# Editing a minibinder against an Aquisalinus LPS-assembly lipoprotein

The starting design is a 76-residue helical minibinder that lays its first and third helices against an LPS-assembly lipoprotein from Aquisalinus. All structures and binding effects described here are computed predictions, not measurements.

Target sequence: MSKVVSMKSMLKASAALALAAMTAACGFSPLYAERGAGLQASLSGIDITRIESETDAGYLLQSELQRRFRTGAAASHGLDIELDEKTLSEAITRQATTVQFTIRLIANYELRDVDGTVVLRDSAQAVTSYGAVPSQYATLVAREEAIRVASQMLADDIEIDLVLHFKNFN

Starting binder sequence: SLAVELQKAFSAFAVALLDYVESGGKGKEELSKAFKSLTESYKKVIENLDEVSKQEFFGYQHSKNRAEKAYKKVTN

Predicted starting complex, target first:
């Protein structure tokens, strides 16, 4: 009975590959998440202990990581993240009528084992942008979407780094 | 297009990386070849930036930096 499950996994892998081919900027994440089910099991023991952030980017990143890790009751590792956000206005066109905002998110993170020992310390960064819009409300929405995209990029980087760590690649 | 070529190179590298990691280090030559192809495709995009939007460029740059970091970690 339990052996029948492997045929369904092959069908899911084919669908995942097709979806990954349609995504422009994140060729790893869809393939990695679906194809690496055994690798995802390595991440299920990670508790996101703390994300320190001055903005709502921290909640967006925490949501992305919790969705990916799906930690059970018996965490074996804790993940601490310090998130920094820089926003720059940039790129006035040659007509000086268009304003773009560039958002840079920098995550510095530490993975700790059950003894509290830091076993991985690393950083990731993501850059995204959004354009000026006439409405203050629409501008806030555009900024939130840009931060969401950057948070997804950071979560991808952190996820891959953690998987490589548990596979003992340096 | 250059963007499609780059997207294919990202996908090929991702597959090669996963195969290398899942096998515990087998297929290093295929991984290196896929990374080289990815690097060459990315260079073409950088040389022709007027064909990509700024948001597309940031996405490609991020994915290239992630691929390079992962490649260095597993081959060093």
């Amino acid at each position: 009975m339990s052996k029948v499950v492997s045929m369904k996994s092959m069908l899911k892998a084919s669908a995942a590959l097709a979806l990954a081919a349609m995504t422009a900027a994140c060729g790893f994440s869809p393939l990695y998440a679906e194809r690496g089910a055994g690798l995802q099991a390595s991440l299920s023991g990670i508790d996101i202990t703390r994300i320190e952030s001055e903005t709502d980017a921290g909640y967006l990143l925490q949501s992305e990581l919790q969705r990916r890790f799906r930690t059970g009751a018996a965490a074996s590792h804790g993940l601490d993240i310090e998130l920094d956000e820089k926003t720059l206005s940039e790129a006035i066109t040659r007509q000086a009528t268009t304003v773009q905002f560039t958002i840079r998110l920098i995550a510095n993170y530490e993975l700790r084992d059950v003894d509290g020992t830091v076993v991985l310390r690393d950083s990731a960064q993501a850059v995204t942008s959004y354009g000026a819009v006439p409405s203050q409300y629409a501008t806030l929405v555009a900024r939130e979407e840009a931060i969401r995209v950057a948070s997804q990029m950071l979560a991808d980087d952190i996820e891959i780094d953690l998987v490589l760590h548990f596979k003992n690649f340096n | 297009s250059l963007a499609v070529e780059l997207q294919k190179a990202f996908s090929a590298f991702a597959v090669a990386l996963l195969d290398y990691v899942e096998s515990g280090g087998k297929g290093k030559e295929e991984l290196s070849k896929a990374f080289k192809s990815l690097t060459e495709s990315y260079k073409k995009v950088i040389e022709n930036l007027d064909e990509v939007s700024k948001q597309e460029f940031f996405g490609y740059q991020h994915s290239k930096n992630r691929a390079e970091k992962a490649y260095k970690k597993v081959t060093n």

On the binder's first helix, Phe13 and Ala14 meet target Phe28, while Asp19 and Glu22 pair with target Arg35. The third helix runs across a target strand, around Val127 and Thr128, and past an acidic helix carrying Asp156, Asp157 and Asp161. Binder Tyr20, Val21 and Val74 gather around target Phe169.

Each mutant is made from the running best and compared with it. Residues belong to the binder unless marked as the target's.

## Arg66Ala

Predicted affinity falls with Arg66Ala. The arginine, on the third helix, forms salt bridges with target Asp156 and Asp157 and lies against target Phe28 and Ile160. Alanine only grazes Phe28 and Asp157, and the binder moves, costing Gln55 a hydrogen bond to the target backbone. A methyl group is probably too little to fill this site.

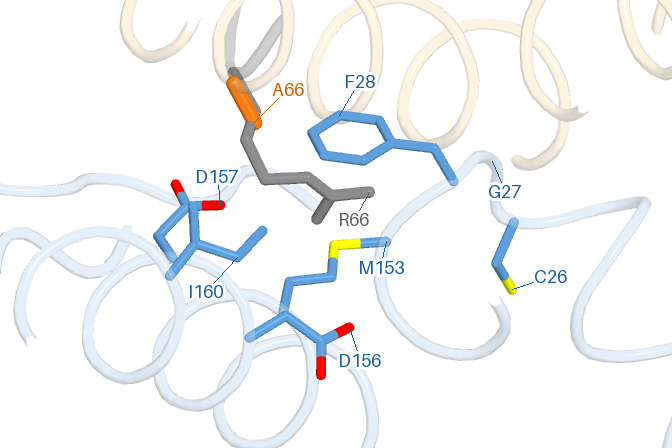
Arg66Ala near target Phe28, Asp156, Asp157 and Ile160, with the old side chain gray, the new one orange and target residues blue. In every panel, a dashed line is a polar contact in that particular model; a bond that most other predictions lack is treated as absent in the text.

## Gly59Asp

Gly59Asp leaves predicted affinity about the same. This third-helix glycine brushes target Ala25 and Met153. Aspartate keeps only the light touch on Met153, and Arg66 loses some packing against the target's aspartates. The added charge finds no partner, and the edit is not kept.

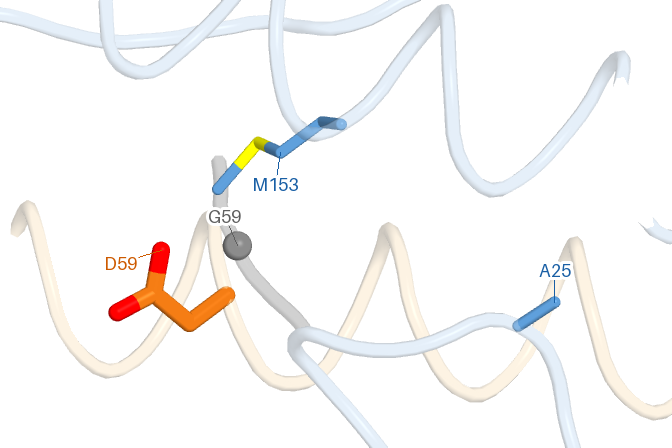
Gly59Asp beside target Ala25 and Met153.

## Tyr20Gly + Glu22Gln

Tyr20Gly + Glu22Gln is predicted to impair binding severely. On the first helix, Tyr20 rests against target Phe169 and Glu22 pairs with target Arg35. The mutant cannot be placed reliably, so its contacts are unknown. Glycine removes an aromatic ring and tends to weaken helices, while glutamine removes a charge; either or both could be responsible.

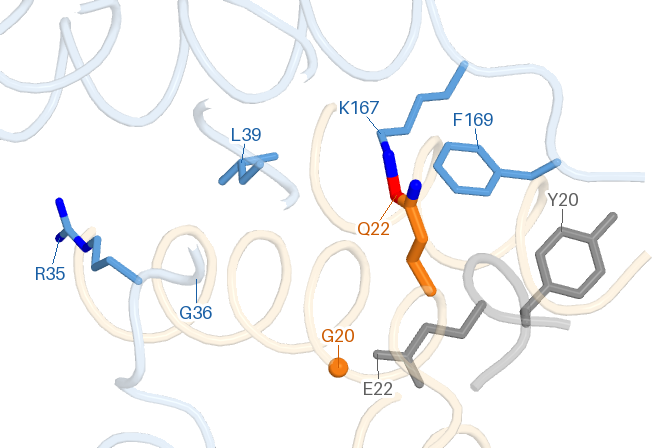
Tyr20Gly + Glu22Gln with target Arg35, Leu39, Lys167 and Phe169.

## Val21Asn

With Val21Asn, predicted affinity decreases sharply. The valine sits on the first helix against target Lys167 and Phe169, and the mutant has no dependable binding arrangement. A polar amide plausibly makes a poor neighbour for an aromatic ring and the hydrocarbon stem of a lysine.

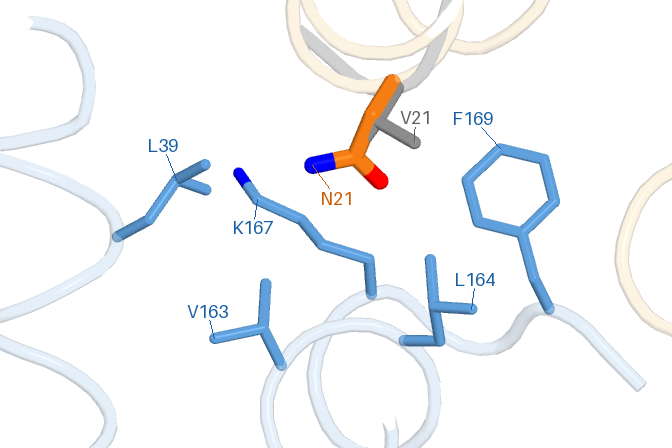
Val21Asn, laid onto the earlier design's pose, near target Val163, Leu164, Lys167 and Phe169.

## Ser63Asn

The Ser63Asn mutant is inferior by the score. Serine, midway along the third helix, hydrogen-bonds to the backbone of target Ala25. With asparagine, the binder's placement becomes uncertain. The larger side chain may be hard to accommodate so close to the target's main chain.

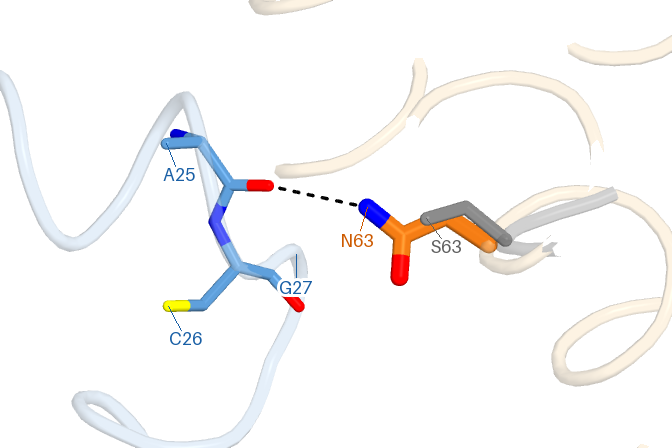
Ser63Asn next to target Ala25, Cys26 and Gly27.

## Lys54Leu

Lys54Leu is predicted to improve binding. Near the start of the third helix, a salt bridge to target Glu90 gives way to leucine resting against target Gln100. The binder also resettles, so that Leu18 leaves target Leu31 and Arg35, and Glu22 loses its salt bridge.

Exposed ion pairs often contribute little because water competes for both charges, which may be why nonpolar packing serves better here. This mutant becomes the running best.

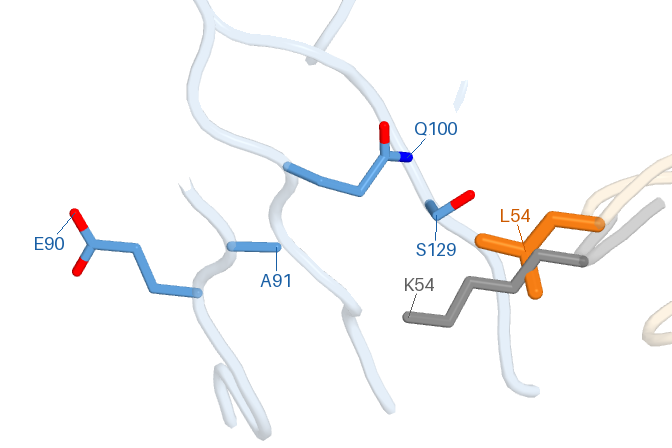
Lys54Leu among target Glu90, Gln100 and Ser129.

## Phe58Val

Predicted affinity falls steeply with Phe58Val. From the third helix, the phenylalanine covers target Thr102, Val127, Thr128 and Ser129, and the valine mutant yields no trustworthy arrangement. Valine is still hydrophobic, but it may be too short to reach this strand surface, and its branching next to the backbone suits a helix less well.

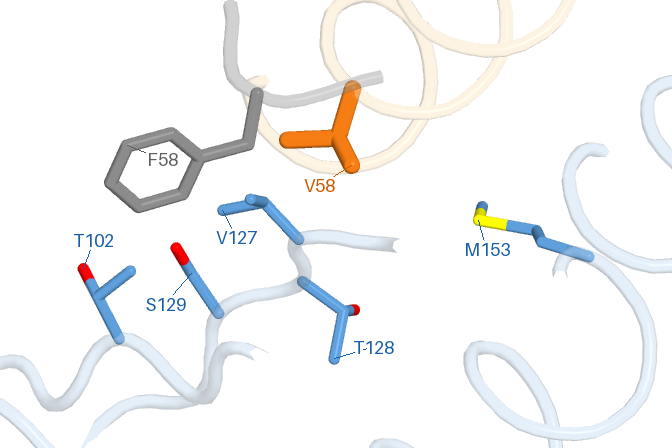
Phe58Val facing target Thr102, Val127, Thr128 and Ser129.

## Val15Met

Val15Met makes no appreciable difference to predicted binding. The first-helix valine has no consistent target partner, whereas methionine reaches target Arg35. After a shift of the binder, Leu18 touches that arginine again too. These extra contacts bring no net gain, and valine stays.

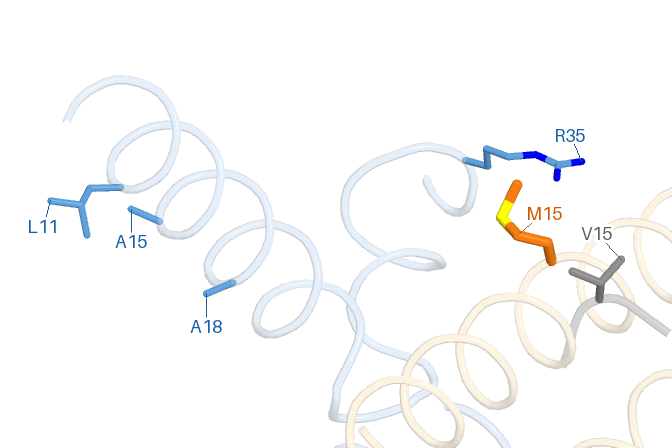
Val15Met with target Leu11, Ala15, Ala18 and Arg35.

## Leu18Tyr + Phe58Leu

Predicted affinity rises with Leu18Tyr + Phe58Leu. In the running best, Leu18 only skims target Leu39. Tyrosine spreads across target Leu31, Arg35, Gly36 and Leu39 and hydrogen-bonds to the Arg35 backbone. On the third helix, Leu58 keeps target Val127 and Thr128 but gives up Thr102 and Ser129, and the binder adjusts its position.

A ring with a polar tip seems suited to that loop, and leucine may retain reach that valine lacks at position 58. Neither edit is tested alone, so the credit belongs to the pair. Both enter the running best.

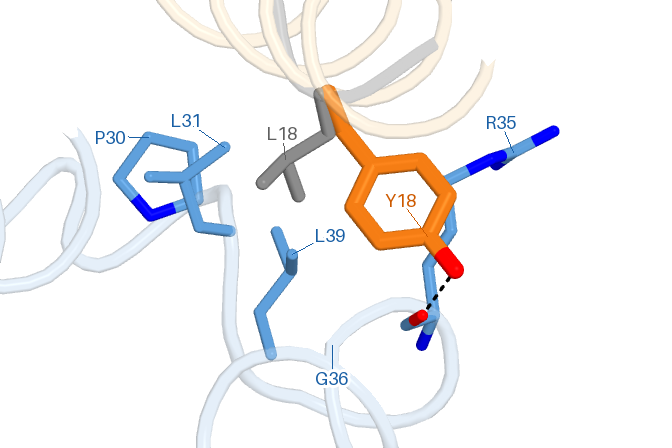
Leu18Tyr near target Leu31, Arg35, Gly36 and Leu39, with the old binder laid onto the new pose.

## Leu54Ile

Leu54Ile decreases predicted affinity. Leucine now sits snugly against target Gln100 and Ser129, while isoleucine makes only glancing contact with them. Tyr18 also loses target Leu31, although Lys69 gains a salt bridge to target Asp161. The two isomers are similarly hydrophobic, so shape is the likely difference.

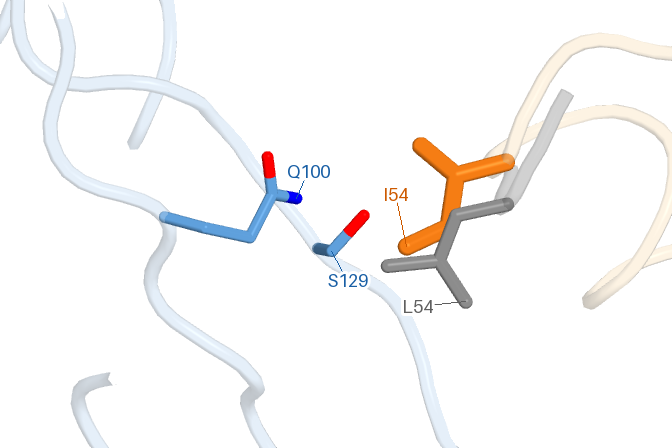
Leu54Ile beside target Gln100 and Ser129.

## Ser63Asn on the updated binder

In this background, Ser63Asn is far inferior by the score. Serine now lightly touches target Cys26, Gly27 and Phe28. Asparagine makes a hydrogen bond to the backbone of target Ala25, but Arg66 loses contact with target Ile160. These changes hardly explain so large a drop, though both asparagine mutants fit the idea that space here is tight.

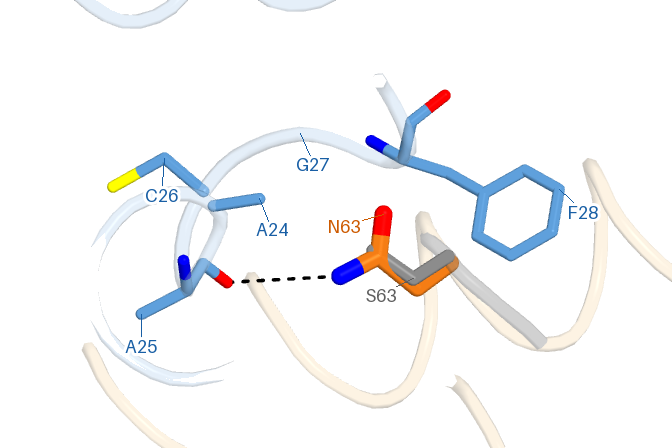
Ser63Asn along target Ala24 to Phe28.

## Glu56Gln

Predicted affinity is essentially unchanged by Glu56Gln. The third-helix glutamate has no lasting contact with the target. Glutamine lies against target Thr102 and Val127, but with the binder in a different orientation, so this is more than a contact added to the existing interface. The edit is left behind.

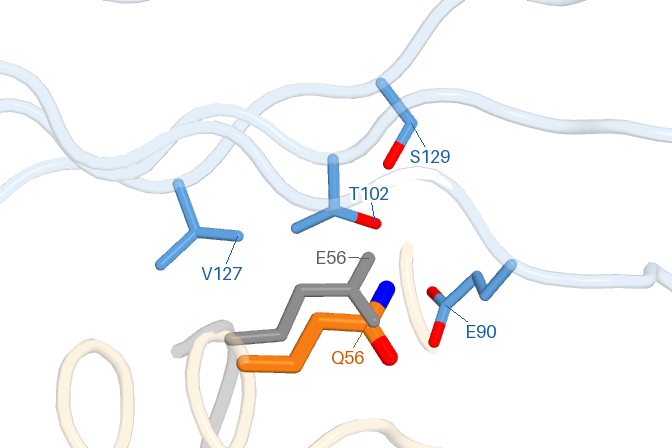
Glu56Gln near target Thr102 and Val127, with the old binder laid onto the new pose.

## Arg66Tyr

Arg66Tyr is predicted to impair binding greatly. Tyrosine retains the arginine's packing with target Phe28, Asp156, Asp157 and Ile160, but loses its salt bridge to Asp157 and its hydrogen bond to the backbone of target Met153.

As the binder moves, Ala14 gains target Tyr32, while Tyr18 loses target Leu31 and His62 loses target Gln125 and Ala126. The rigid ring may occupy the site at the expense of its neighbours' fit.

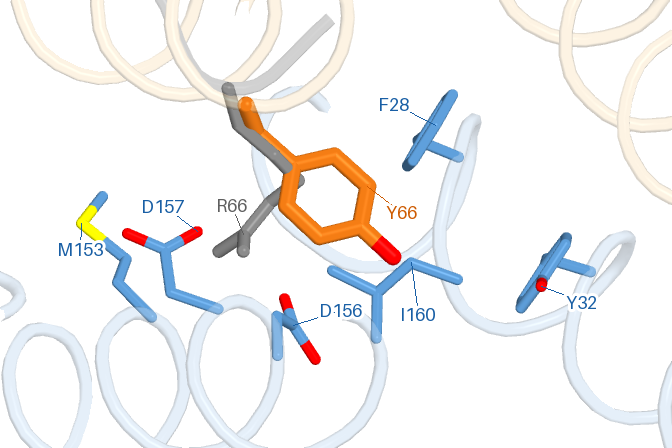
Arg66Tyr among target Phe28, Met153, Asp156, Asp157 and Ile160.

## Glu56Asn

Glu56Asn lowers predicted affinity. As with glutamine, the binder adopts another orientation, and a position that had no stable partner now meets target Val127. Glutamine removes the same charge without penalty, so asparagine's shorter reach or weaker preference for helices is a likelier cause.

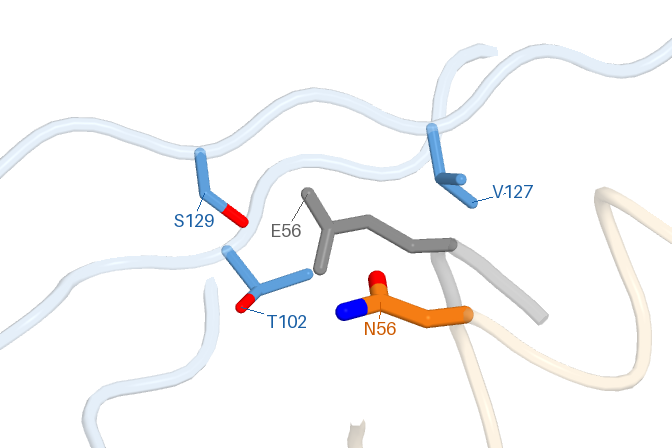
Glu56Asn near target Thr102, Val127 and Ser129, with the old binder laid onto the new pose.

## Tyr60Glu

The Tyr60Glu mutant is inferior by the score. Neither side chain at this third-helix position holds a consistent target contact. Elsewhere, His62 loses its hydrogen bond to the backbone of target Gln125, and Lys69 gains a salt bridge to target Asp161. The contacts offer no clear explanation, and the effect may be indirect.

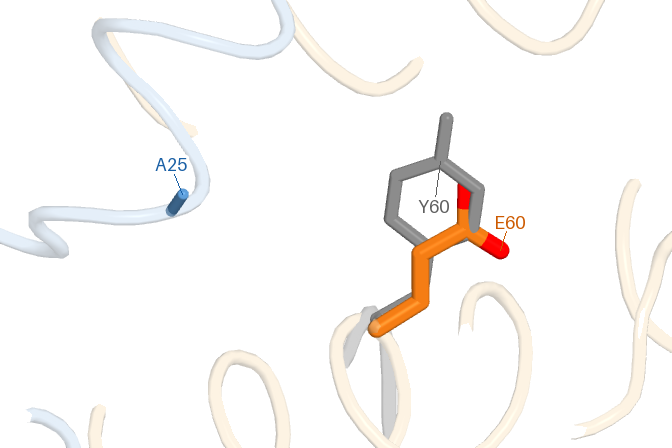
Tyr60Glu with target Ala25.

## Glu22Met + Asp50Ala

With Glu22Met + Asp50Ala, predicted affinity holds about level. Glu22 by now only brushes target Leu39 and Lys167, and methionine settles more firmly against Leu39. Position 50, in a binder loop, has no regular target partner before or after. Lys69 again picks up target Asp161. The pair offers no net benefit and is not retained.

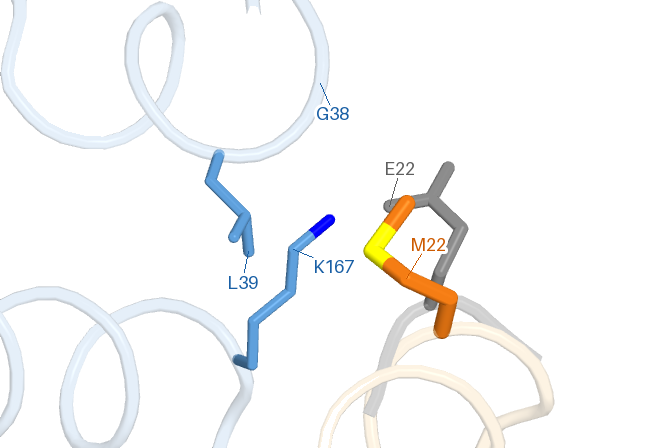
Glu22Met beside target Gly38, Leu39 and Lys167.

## Arg66Val

Predicted affinity increases greatly with Arg66Val. Valine keeps only nonpolar contact with target Asp157, giving up the arginine's salt bridge, backbone hydrogen bond and wider packing. His62 loses hydrogen bonds to target Gln125 and Asp157, and Lys69 parts from target Asp122.

In exchange, the binder repositions and its first helix engages a target loop: Gln7 meets Ser29, and Phe10 and Ala14 meet Leu31. Since alanine and tyrosine both fare worse than arginine, a reasonable inference is that valine is compact enough to permit this seating yet substantial enough to support it. The alanine mutant comes from an earlier background, so that comparison is imperfect. Val66 joins the running best.

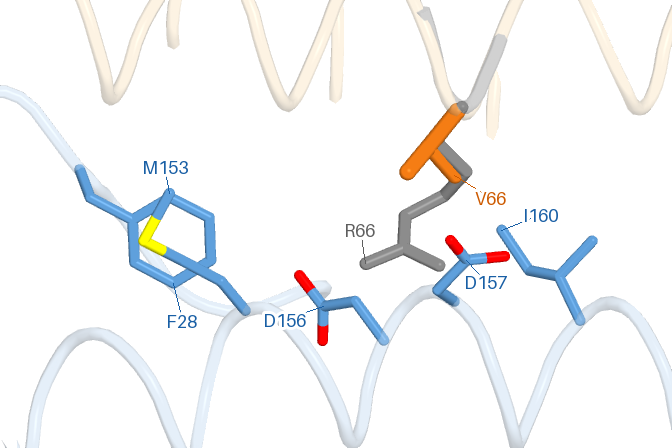
Arg66Val near target Phe28, Met153, Asp156, Asp157 and Ile160.

## Ala14Ser

Ala14Ser has little effect on predicted binding. The first-helix alanine nestles against target Leu31, while serine just grazes target Leu31, Tyr32 and Ala33. Tyr18 loses Leu31 as well, and Glu56 loses target Gly27. A small polar group appears tolerated but brings no advantage, so alanine stays.

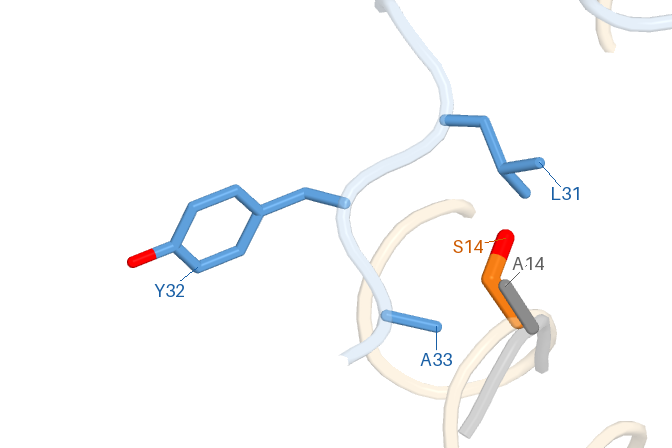
Ala14Ser against target Leu31, Tyr32 and Ala33.

## The resulting design

The best design overall carries Leu18Tyr + Lys54Leu + Phe58Leu + Arg66Val. It is far superior to the start by the score, and its interface is predicted with confidence.

Final binder sequence: SLAVELQKAFSAFAVALYDYVESGGKGKEELSKAFKSLTESYKKVIENLDEVSLQEFLGYQHSKNVAEKAYKKVTN

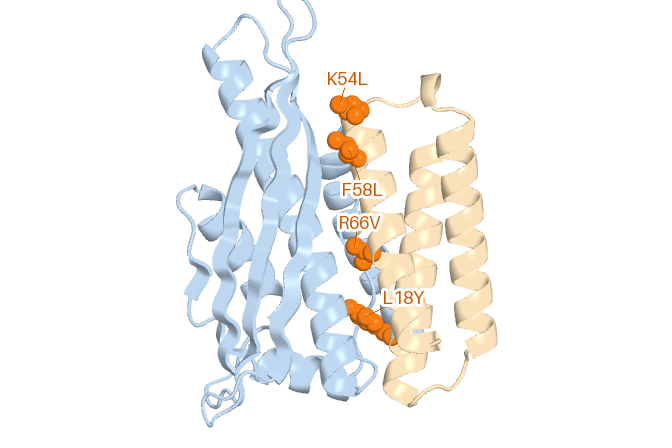
The whole final complex, with the target pale blue, the binder pale orange and side chains that differ from the start shown as orange spheres.

## What this target wants

Along the first helix, the predictions favor nonpolar contact with target Leu31, supplied by Phe10, Ala14 and Tyr18. The tyrosine, introduced together with Leu58, also hydrogen-bonds to target Glu159 in the final model. Tyr20 and Val21, joined by Val74, keep a hydrophobic cluster around target Phe169.

On the third helix, they favor leucine at 54 near target Ser129, leucine or phenylalanine at 58 over target Val127 and Thr128, a small serine at 63, and a compact valine at 66 against target Asp157. His62 lies against target Ala126 and Met153. Lys69 and Lys73, neither of them varied, supply positive charge to the acidic patch of target Asp122, Asp157 and Asp161.

The predictions disfavor asparagine at 21, 56 or 63, isoleucine at 54, valine at 58, glutamate at 60, alanine or tyrosine at 66, and the Tyr20Gly + Glu22Gln pair. At positions 54 and 66, they prefer a well-fitting nonpolar side chain to a salt bridge, so it pays to look at how each edit reseats the whole binder.